Antibody Fv design against the Drosophila La protein homolog

A lysine stands out on this face of the target, the HTH La-type RNA-binding domain of the Drosophila melanogaster La protein homolog: in the starting complex, two antibody aspartates pair with its charge while a tryptophan lies against it. The structures and the changes in binding described here are all computed, and none is measured.

Target: AGGFTKQERAIIRQVEYYFGDANLNRDKFLREQIGKNEDGWVPLSVLVTFKRLASLSTDLSEIVAALNKSEEGLVEISEDKLSLRRHPERPIPE

Starting Fv: VH: QVQLVQSGAEVKKPGASVKVSCKAFGYTFTDYDIHWVRQAPGQGLEWVGWIDPEDGETNYAQKFQGRVTMTRDTSISTAYMELSRLRSDDTAVYYCARDTGHAWFFGIWGQGTMVTVSS VL: DIQMTQSPSSVSASVGDRVTIACRASESISFFLNWYQQRPGKAPQLLIYAGSFLHSGVPSRFSGSGSGTDFTLTINSLQPEDFATYYCQQTYKDPLTFGGGTKLEIK

This is the structural model for those sequences.
């Protein structure tokens, strides 16, 4: 069994939406967050204030656990598990 | 430049209504919620509610439910707040503010509209 | 409703001083805390979001910290243009609520 809950799927889908091509083409705020760090890391403490993610979870460890189950390879979790980024091999569209 | 420009000051009598406008410039109006925040003279900030300009969905603080109506006209990128049955304690500067599209961080504010309610 | 309590309500300080303003939420609000600056006669301006992150263009002498219920705004090396009232705001639950404000007067 591939084994993730309905809740985990929803979290993964929402986070991958944020870092997806369509959203990043128009999402000035998130692009600014990405640009604040030379390696593109966005703090989870900022991301959990996003309304749609907050409606699913404000628990950082729950969000990290769900994302660890994603097979898409779009979003990378930092070593300290406090930040996310779009995987460097999946460049942000112009 | 991204900005919000509000209509001019209003003087009203108790029992009347007031409608304040907030015109958006420099961005896609329907992509961001518009919040309304008021400030009575010498007092702090009070959230009134928000409108999603794309579909017109609104959410009002319970205190204003039944007296406030928020609308928009997407053809002119303008949001409106109407407050009815005015009373003297509605005297305040009314601000519109824009969020980030994701989170309620108010980085863009209108200049404010003074509404004075006096007999 | 989530009540936001700021302290102090006012403070007088000199240019160059370090000032700390506290904000306490009546229940946990995670990181859903913003700080605004309001100069006399002007609209509020966003300083800090998500508890500790500087809004674009805000000088680095401003910093925020905290999570849950207890938050602080610190201004290092106070400048004349920092004479203003400061508000915290929670965005965790409707209705969105602000602290009562802290008026900073420069001597």
């Amino acid at each position: 069994a591939g084994g993730f809950t309905k809740q985990e799927r929803a979290i993964i889908r929402q986070v991958e939406y944020y870092f997806g091509d369509a959203n990043l083409n128009r999402d000035k705020f998130l692009r600014e967050q990405i640009g604040k760090n030379e390696d593109g890391w966005v703090p989870l403490s900022v991301l959990v204030t996003f309304k749609r993610l907050a409606s699913l979870s404000t628990d950082l460890s729950e969000i990290v656990a769900a994302l660890n189950k994603s097979e898409e390879g779009l979003v990378e979790i930092s070593e300290d598990k406090l930040s996310l980024r779009r995987h460097p091999e999946r460049p942000i569209p112009e | 430049q991204v900005q919000l420009v509000q209509s001019g000051a209003e003087v009203k009598k108790p029992g009347a209504s007031v409608k304040v406008s907030c015109k958006a410039f420099g961005y896609t109006f329907t992509d961001y919620d518009i919040h309304w925040v008021r400030q009575a003279p010498g007092q702090g900030l009070e959230w009134v509610g928000w409108i999603d300009p794309e579909d017109g969905e609104t959410n009002y603080a319970q205190k204003f439910q039944g007296r406030v109506t928020m609308t928009r006209d997407t053809s002119i990128s303008t949001a409106y707040m109407e407050l009815s049955r005015l009373r003297s304690d509605d005297t305040a500067v009314y601000y519109c503010a824009r969020d980030t599209g994701h989170a309620w961080f108010f980085g863009i504010w209108g200049q404010g509209t003074m509404v004075t309610v006096s007999s | 409703d989530i009540q936001m309590t700021q302290s102090p309500s006012s403070v007088s300080a000199s240019v160059g001083d370090r000032v700390t303003i506290a904000c306490r939420a009546s229940e946990s609000i995670s990181f859903f805390l913003n700080w605004y600056q309001q100069r006399p006669g002007k609209a509020p301006q966003l300083l800090i979001y998500a508890g500790s992150f500087l809004h674009s263009g805000v000088p680095s002498r401003f910093s925020g910290s905290g999570s849950g219920t207890d938050f602080t705004l610190t201004i290092n090396s106070l400048q004349p243009e920092d004479f203003a009232t400061y508000y915290c705001q929670q965005t965790y639950k409707d209705p969105l609520t602000f602290g009562g404000g802290t008026k900073l007067e420069i001597k």

Numbering is sequential along each chain and follows no antibody scheme. The lysine is target Lys51, held by heavy-chain Asp33, Asp99 and Trp104, with a backbone hydrogen bond to heavy-chain His102. Heavy-chain Thr100 and Phe105 and light-chain Tyr49 gather around target Phe29. Light-chain Phe31, Phe32 and Phe53 cover a patch that includes target Pro43, Ser45, Val46, Val48 and Thr49.

1. The first round puts asparagine in place of light-chain Phe32 and aspartate in place of light-chain Phe53, and predicted binding is probably weaker. In CDR-L1, the ring touches target Val48, Thr49, Ala54 and Thr58, whereas asparagine reaches only Thr49. In CDR-L2, aspartate trades packing against target Pro43 and Val46 for a salt bridge to Lys36, which loses its hydrogen bond to the light-chain Leu54 backbone. The ion pair may not repay the lost nonpolar contact.

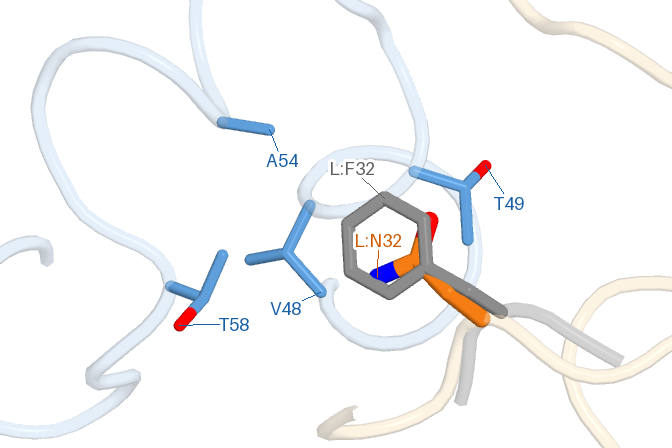
Asparagine (orange) in place of light-chain Phe32 (gray), with target Val48, Thr49, Ala54 and Thr58 in blue. Here and below, any dashes link polar atoms that lie close in one sampled model; some don't hold up in repeat predictions, and the text doesn't count them.

2. With tyrosine in place of heavy-chain His102 and leucine in place of light-chain Phe32, predicted binding is about the same. The CDR-H3 tyrosine keeps histidine's contacts and adds a hydrogen bond to target Asn23, while leucine holds target Val48 and Thr49 but lets go of Ala54 and Thr58. Gains and losses may cancel, and the starting design remains the running best.

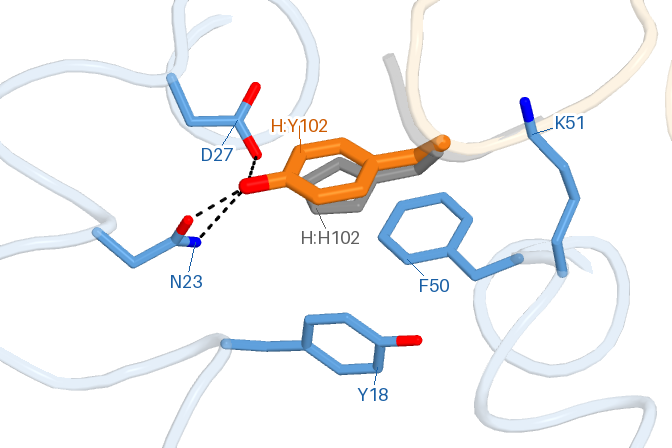
Tyrosine in place of heavy-chain His102, beside target Tyr18, Asn23, Asp27, Phe50 and Lys51.

3. Tryptophan in place of light-chain Ser30 is computed to be unfavorable. This CDR-L1 serine only grazes target Val48 and Thr58, and the indole settles against Thr58. The contacts do not explain the loss.

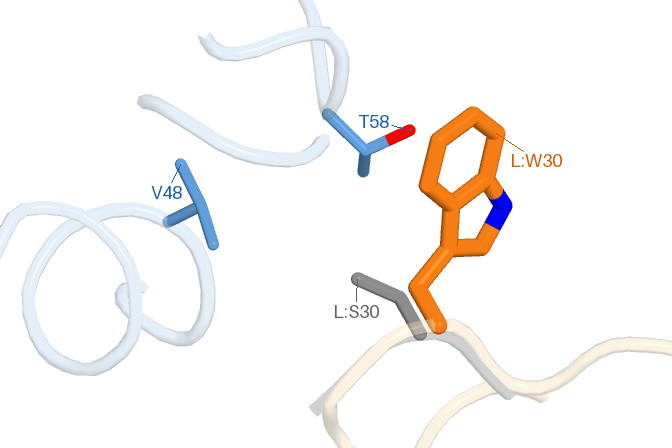
Tryptophan in place of light-chain Ser30, near target Val48 and Thr58.

4. Tyrosines go in place of heavy-chain Thr100 and His102, with methionine in place of light-chain Ser30, and the modelled interface deteriorates. Tyr100 still meets target Phe29, Tyr102 spreads onto target Asn23 and Phe29, and methionine reaches target Thr58, while heavy-chain Ala103 leaves target Thr49. The added bulk may fit poorly, though no single mutation can be blamed.

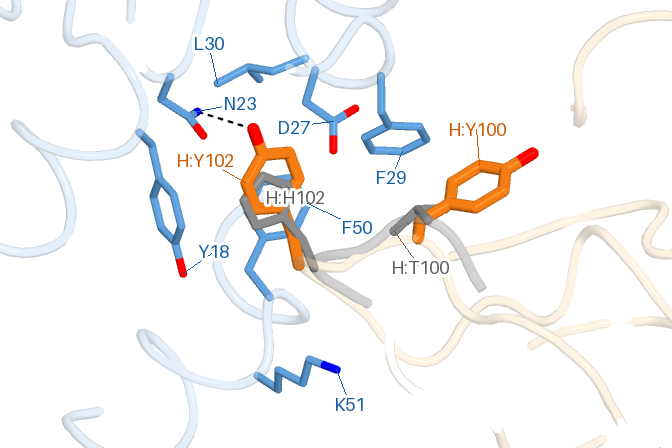
Tyrosines in place of heavy-chain Thr100 and His102, with target Tyr18, Asn23, Asp27 and Phe29.

5. Light-chain CDR-L2 takes isoleucine in place of Phe53, aspartate in place of Leu54 and arginine in place of Ser56; predicted binding is far weaker. Originally, Phe53 covers target Pro43 and Val46, the Leu54 backbone bonds to target Lys36, and Ser56 skims target Glu32. The variant cannot be placed reliably, so its contacts are unknown. As in round 1, losing the Phe53 ring is a plausible cost.

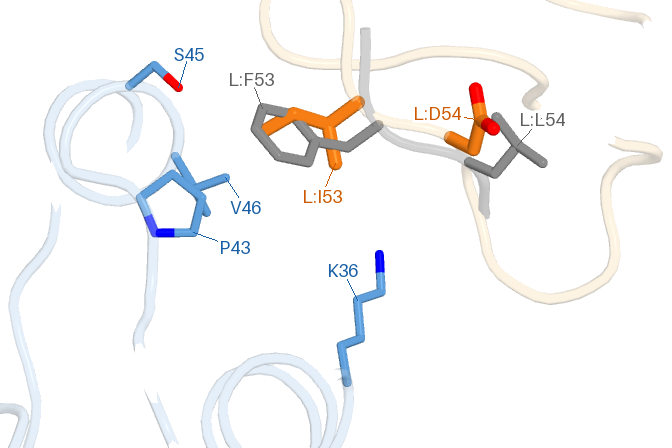
Isoleucine and aspartate in place of light-chain Phe53 and Leu54, with target Lys36, Pro43 and Val46.

6. With valine in place of heavy-chain Thr100, predicted binding is stronger. Both residues rest against target Phe29, but exchanging a hydroxyl for a methyl probably suits that ring better, at nearly the same size. Nearby, the heavy-chain Gly101 backbone gains a hydrogen bond to target Lys51 and heavy-chain His102 gains one to target Asn23, although the loop loses some packing against target Asp27 and Thr49. This becomes the running best.

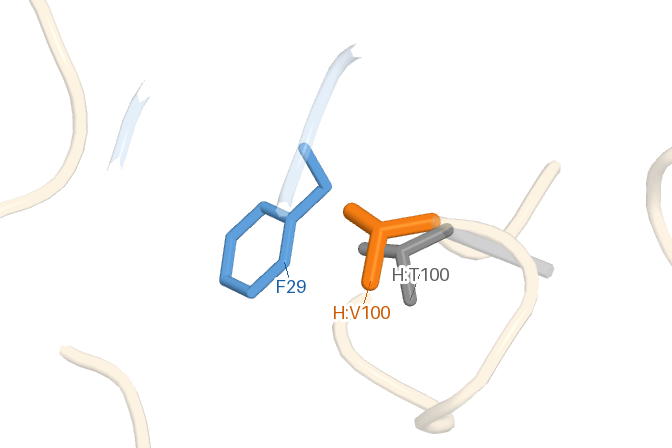
Valine in place of heavy-chain Thr100, beside target Phe29.

7. Heavy-chain CDR-H3 receives tyrosine in place of Val100, leucine in place of Ala103 and tyrosine in place of Phe105, and the modelled interface deteriorates sharply. In the running best, these residues fit against target Phe29, Thr49 and Phe50. Enlarging all three may overcrowd the loop, but there is no trustworthy model of the new complex to confirm it.

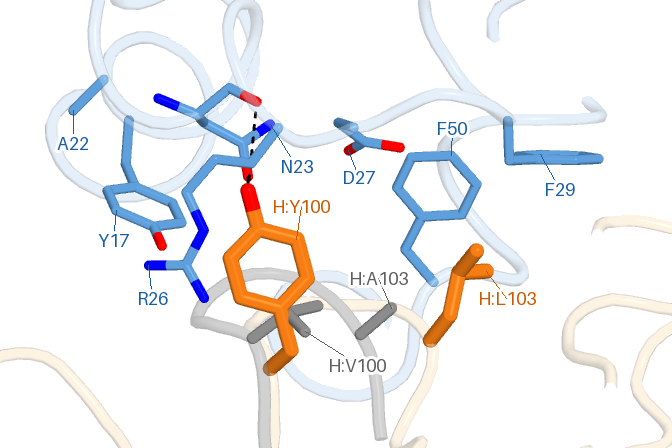
Tyrosine and leucine in place of heavy-chain Val100 and Ala103, with the old binder overlaid on the new pose near target Asp27, Phe29 and Phe50.

8. Tyrosine in place of heavy-chain Trp104, with asparagine in place of light-chain Phe32, leaves predicted binding essentially unchanged. The smaller aromatic still lies against target Lys51, and asparagine keeps target Thr49 while giving up Ala54 and Thr58. Both original side chains seem replaceable, but the pair is not carried forward.

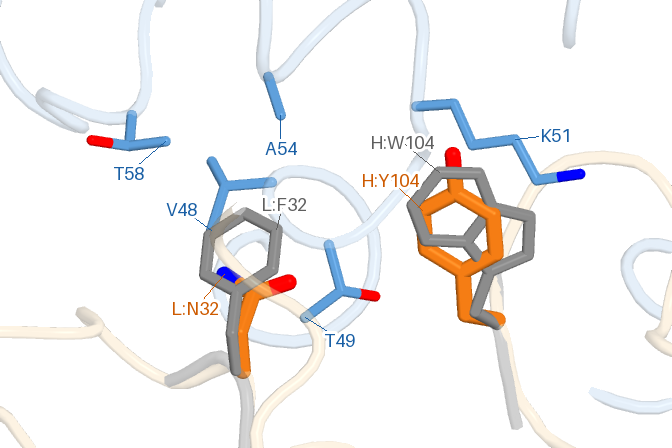
Tyrosine in place of heavy-chain Trp104 and asparagine in place of light-chain Phe32, with target Thr49, Lys51, Ala54 and Thr58.

9. Asparagine in place of light-chain Phe32, now with arginine in place of light-chain Tyr92, is computed to be slightly favorable. Asparagine again touches only target Thr49. In CDR-L3, tyrosine brushes target Thr58 and arginine brushes both Ala54 and Thr58, while light-chain Ser30 gains packing against that threonine. These small shifts do not reveal which mutation helps. Both enter the running best.

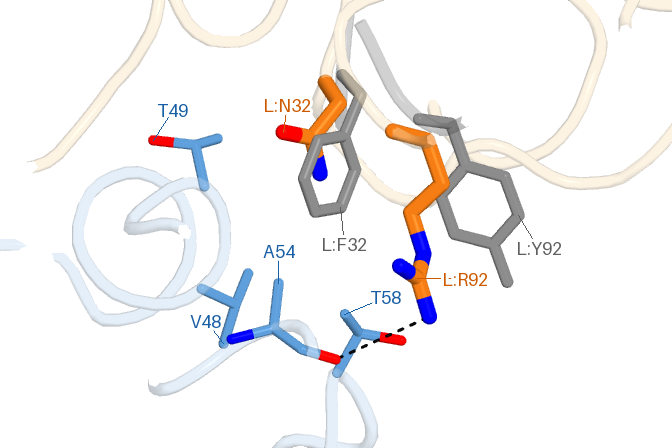
Asparagine and arginine in place of light-chain Phe32 and Tyr92, near target Thr49, Ala54 and Thr58.

10. With tyrosines in place of heavy-chain Asp99 and light-chain Asn32, predicted binding is much weaker. No dependable binding geometry emerges. Removing the Asp99 charge forfeits a salt bridge to target Lys51, which is the likelier cause, since light-chain position 32 has already accommodated a ring beside target Thr49. Neither mutation is tested alone, however.

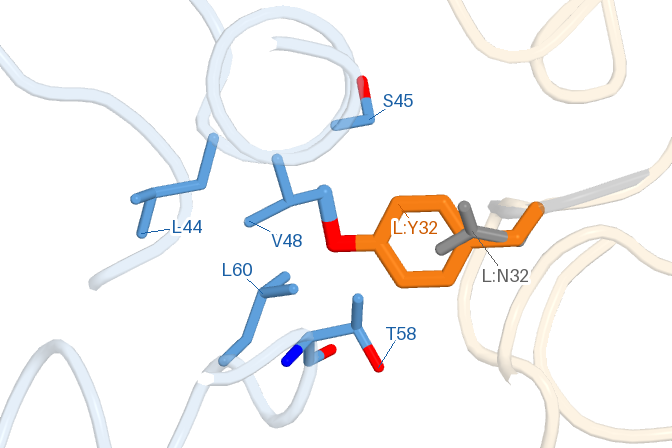
Tyrosine in place of light-chain Asn32, with the old binder overlaid on the new pose near target Ser45, Val48 and Thr58.

11. Glutamate in place of heavy-chain His102 is computed to be roughly neutral and is not kept. It retains packing against target Tyr18 and Phe50 and the backbone bond to Lys51, but brings a negative charge close to Asp27, where histidine offers a hydrogen bond. Heavy-chain Asp31 also loses its salt bridge to target Arg26. Such tolerance suggests that the backbone does much of the work at position 102.

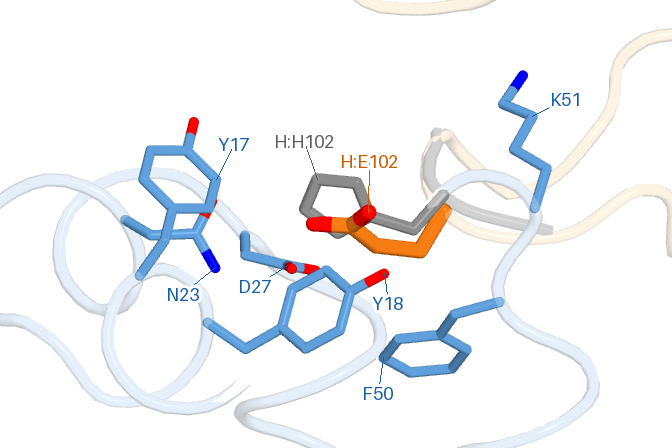
Glutamate in place of heavy-chain His102, with target Tyr18, Asp27, Phe50 and Lys51.

12. Tyrosine in place of light-chain Phe31 makes little difference to predicted binding. Either ring rests on target Ser45, and the hydroxyl finds no new partner, so phenylalanine stays.

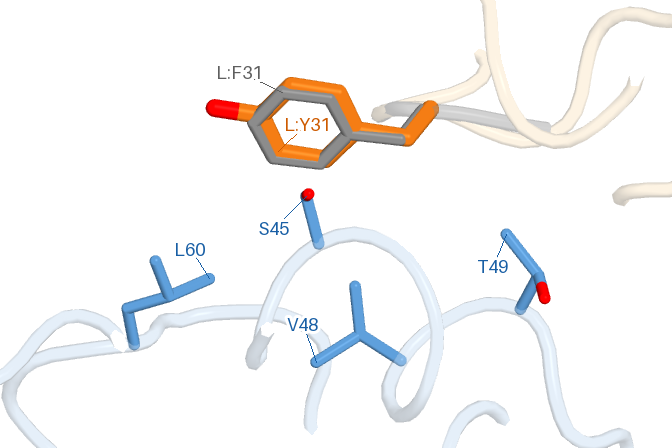
Tyrosine in place of light-chain Phe31, near target Ser45, Val48, Thr49 and Leu60.

13. This round combines asparagine in place of heavy-chain His102, tyrosine in place of heavy-chain Trp104 and phenylalanine in place of light-chain Leu33, and the modelled interface improves. Asparagine sheds packing against target Tyr17, Tyr18 and Asn23, yet keeps the Phe50 contact and the hydrogen bonds to Asp27 and the Lys51 backbone. Tyrosine takes tryptophan's place against that lysine. Neither residue at light-chain position 33 steadily touches the target, so any effect there is presumably indirect. With the salt bridge from heavy-chain Asp31 to target Arg26 also lost, the contacts do not account for the gain. All three mutations join the running best.

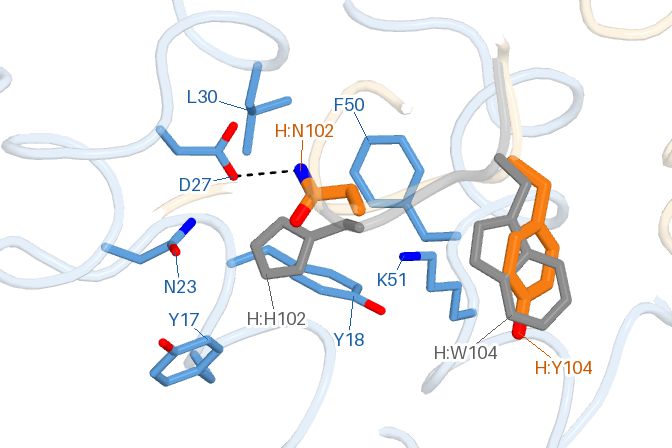
Asparagine and tyrosine in place of heavy-chain His102 and Trp104, with target Tyr18, Asp27, Phe50 and Lys51.

14. Tyrosine in place of light-chain Phe31 is tried on this new background, and the modelled interface holds level. Both rings contact target Ser45 and Val48. Heavy-chain Asp31 regains its salt bridge to target Arg26 without evident benefit, suggesting that this pair counts for little. The mutation is dropped.

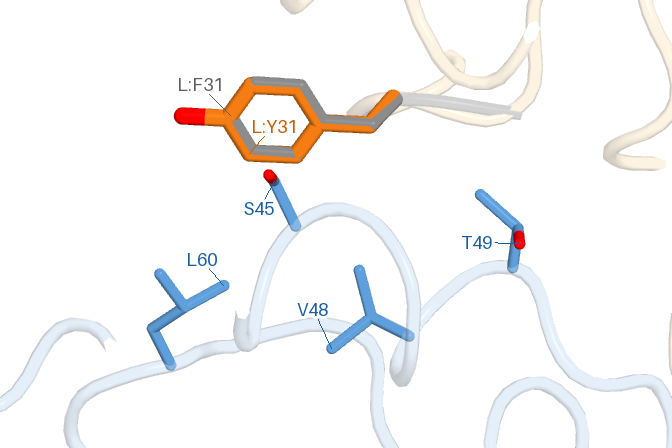
Tyrosine in place of light-chain Phe31, alongside target Ser45, Val48, Thr49 and Leu60.

15. With lysine in place of heavy-chain Gly101 and leucine in place of heavy-chain Phe105, predicted binding hardly moves. Glycine's backbone bond to target Lys51 gives way to hydrogen bonds with target Tyr17 and Asn23 and packing against Arg26 and Asp27. Leucine keeps target Phe29 but loses Thr49. The exchanges may offset each other, and the running best stands.

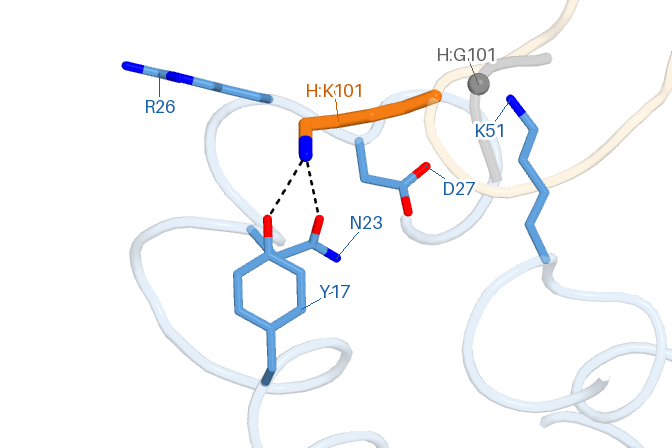
Lysine in place of heavy-chain Gly101, with target Tyr17, Asn23, Arg26, Asp27 and Lys51.

The best design overall comes from round 13, with a confidently modelled interface and far stronger predicted binding than the start. It carries heavy-chain Val100, Asn102 and Tyr104, and light-chain Asn32, Phe33 and Arg92.

Final Fv: VH: QVQLVQSGAEVKKPGASVKVSCKAFGYTFTDYDIHWVRQAPGQGLEWVGWIDPEDGETNYAQKFQGRVTMTRDTSISTAYMELSRLRSDDTAVYYCARDVGNAYFFGIWGQGTMVTVSS VL: DIQMTQSPSSVSASVGDRVTIACRASESISFNFNWYQQRPGKAPQLLIYAGSFLHSGVPSRFSGSGSGTDFTLTINSLQPEDFATYYCQQTRKDPLTFGGGTKLEIK

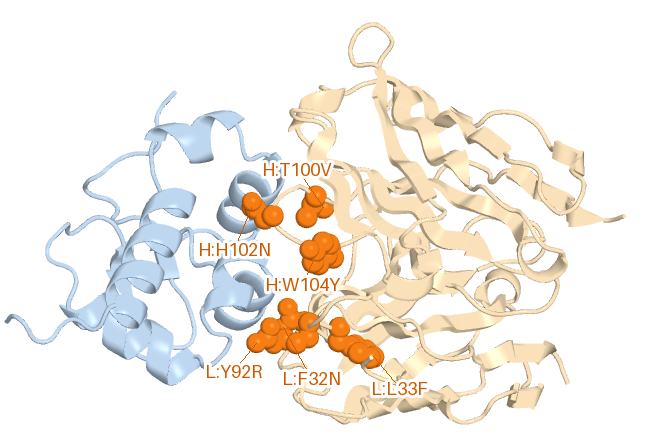
The final complex, with the target pale blue, the binder pale orange and side chains that differ from the start as orange spheres.

The predictions favor a binder that surrounds target Lys51 with carboxylates at heavy-chain 33 and 99, an aromatic ring at 104 and backbone hydrogen bonds from 101 and 102. Heavy-chain 102 accepts varied side chains, with a compact hydrogen-bond partner for target Asp27 in the best design. Target Phe29 is best served by a small nonpolar residue at heavy-chain 100, where valine gives the only gain traced to a single mutation, alongside heavy-chain Phe105 and light-chain Tyr49.

On the light chain, the favored design keeps a ring at 53 over target Pro43 and Val46 and another at 31 over target Ser45 and Val48, while position 32 can be small and polar. The predictions argue against bulk at light-chain 30 and, from combined mutations only, against enlarging heavy-chain 100 and 103, removing the charge at heavy-chain 99, or replacing light-chain Phe53 while adding charges to its loop.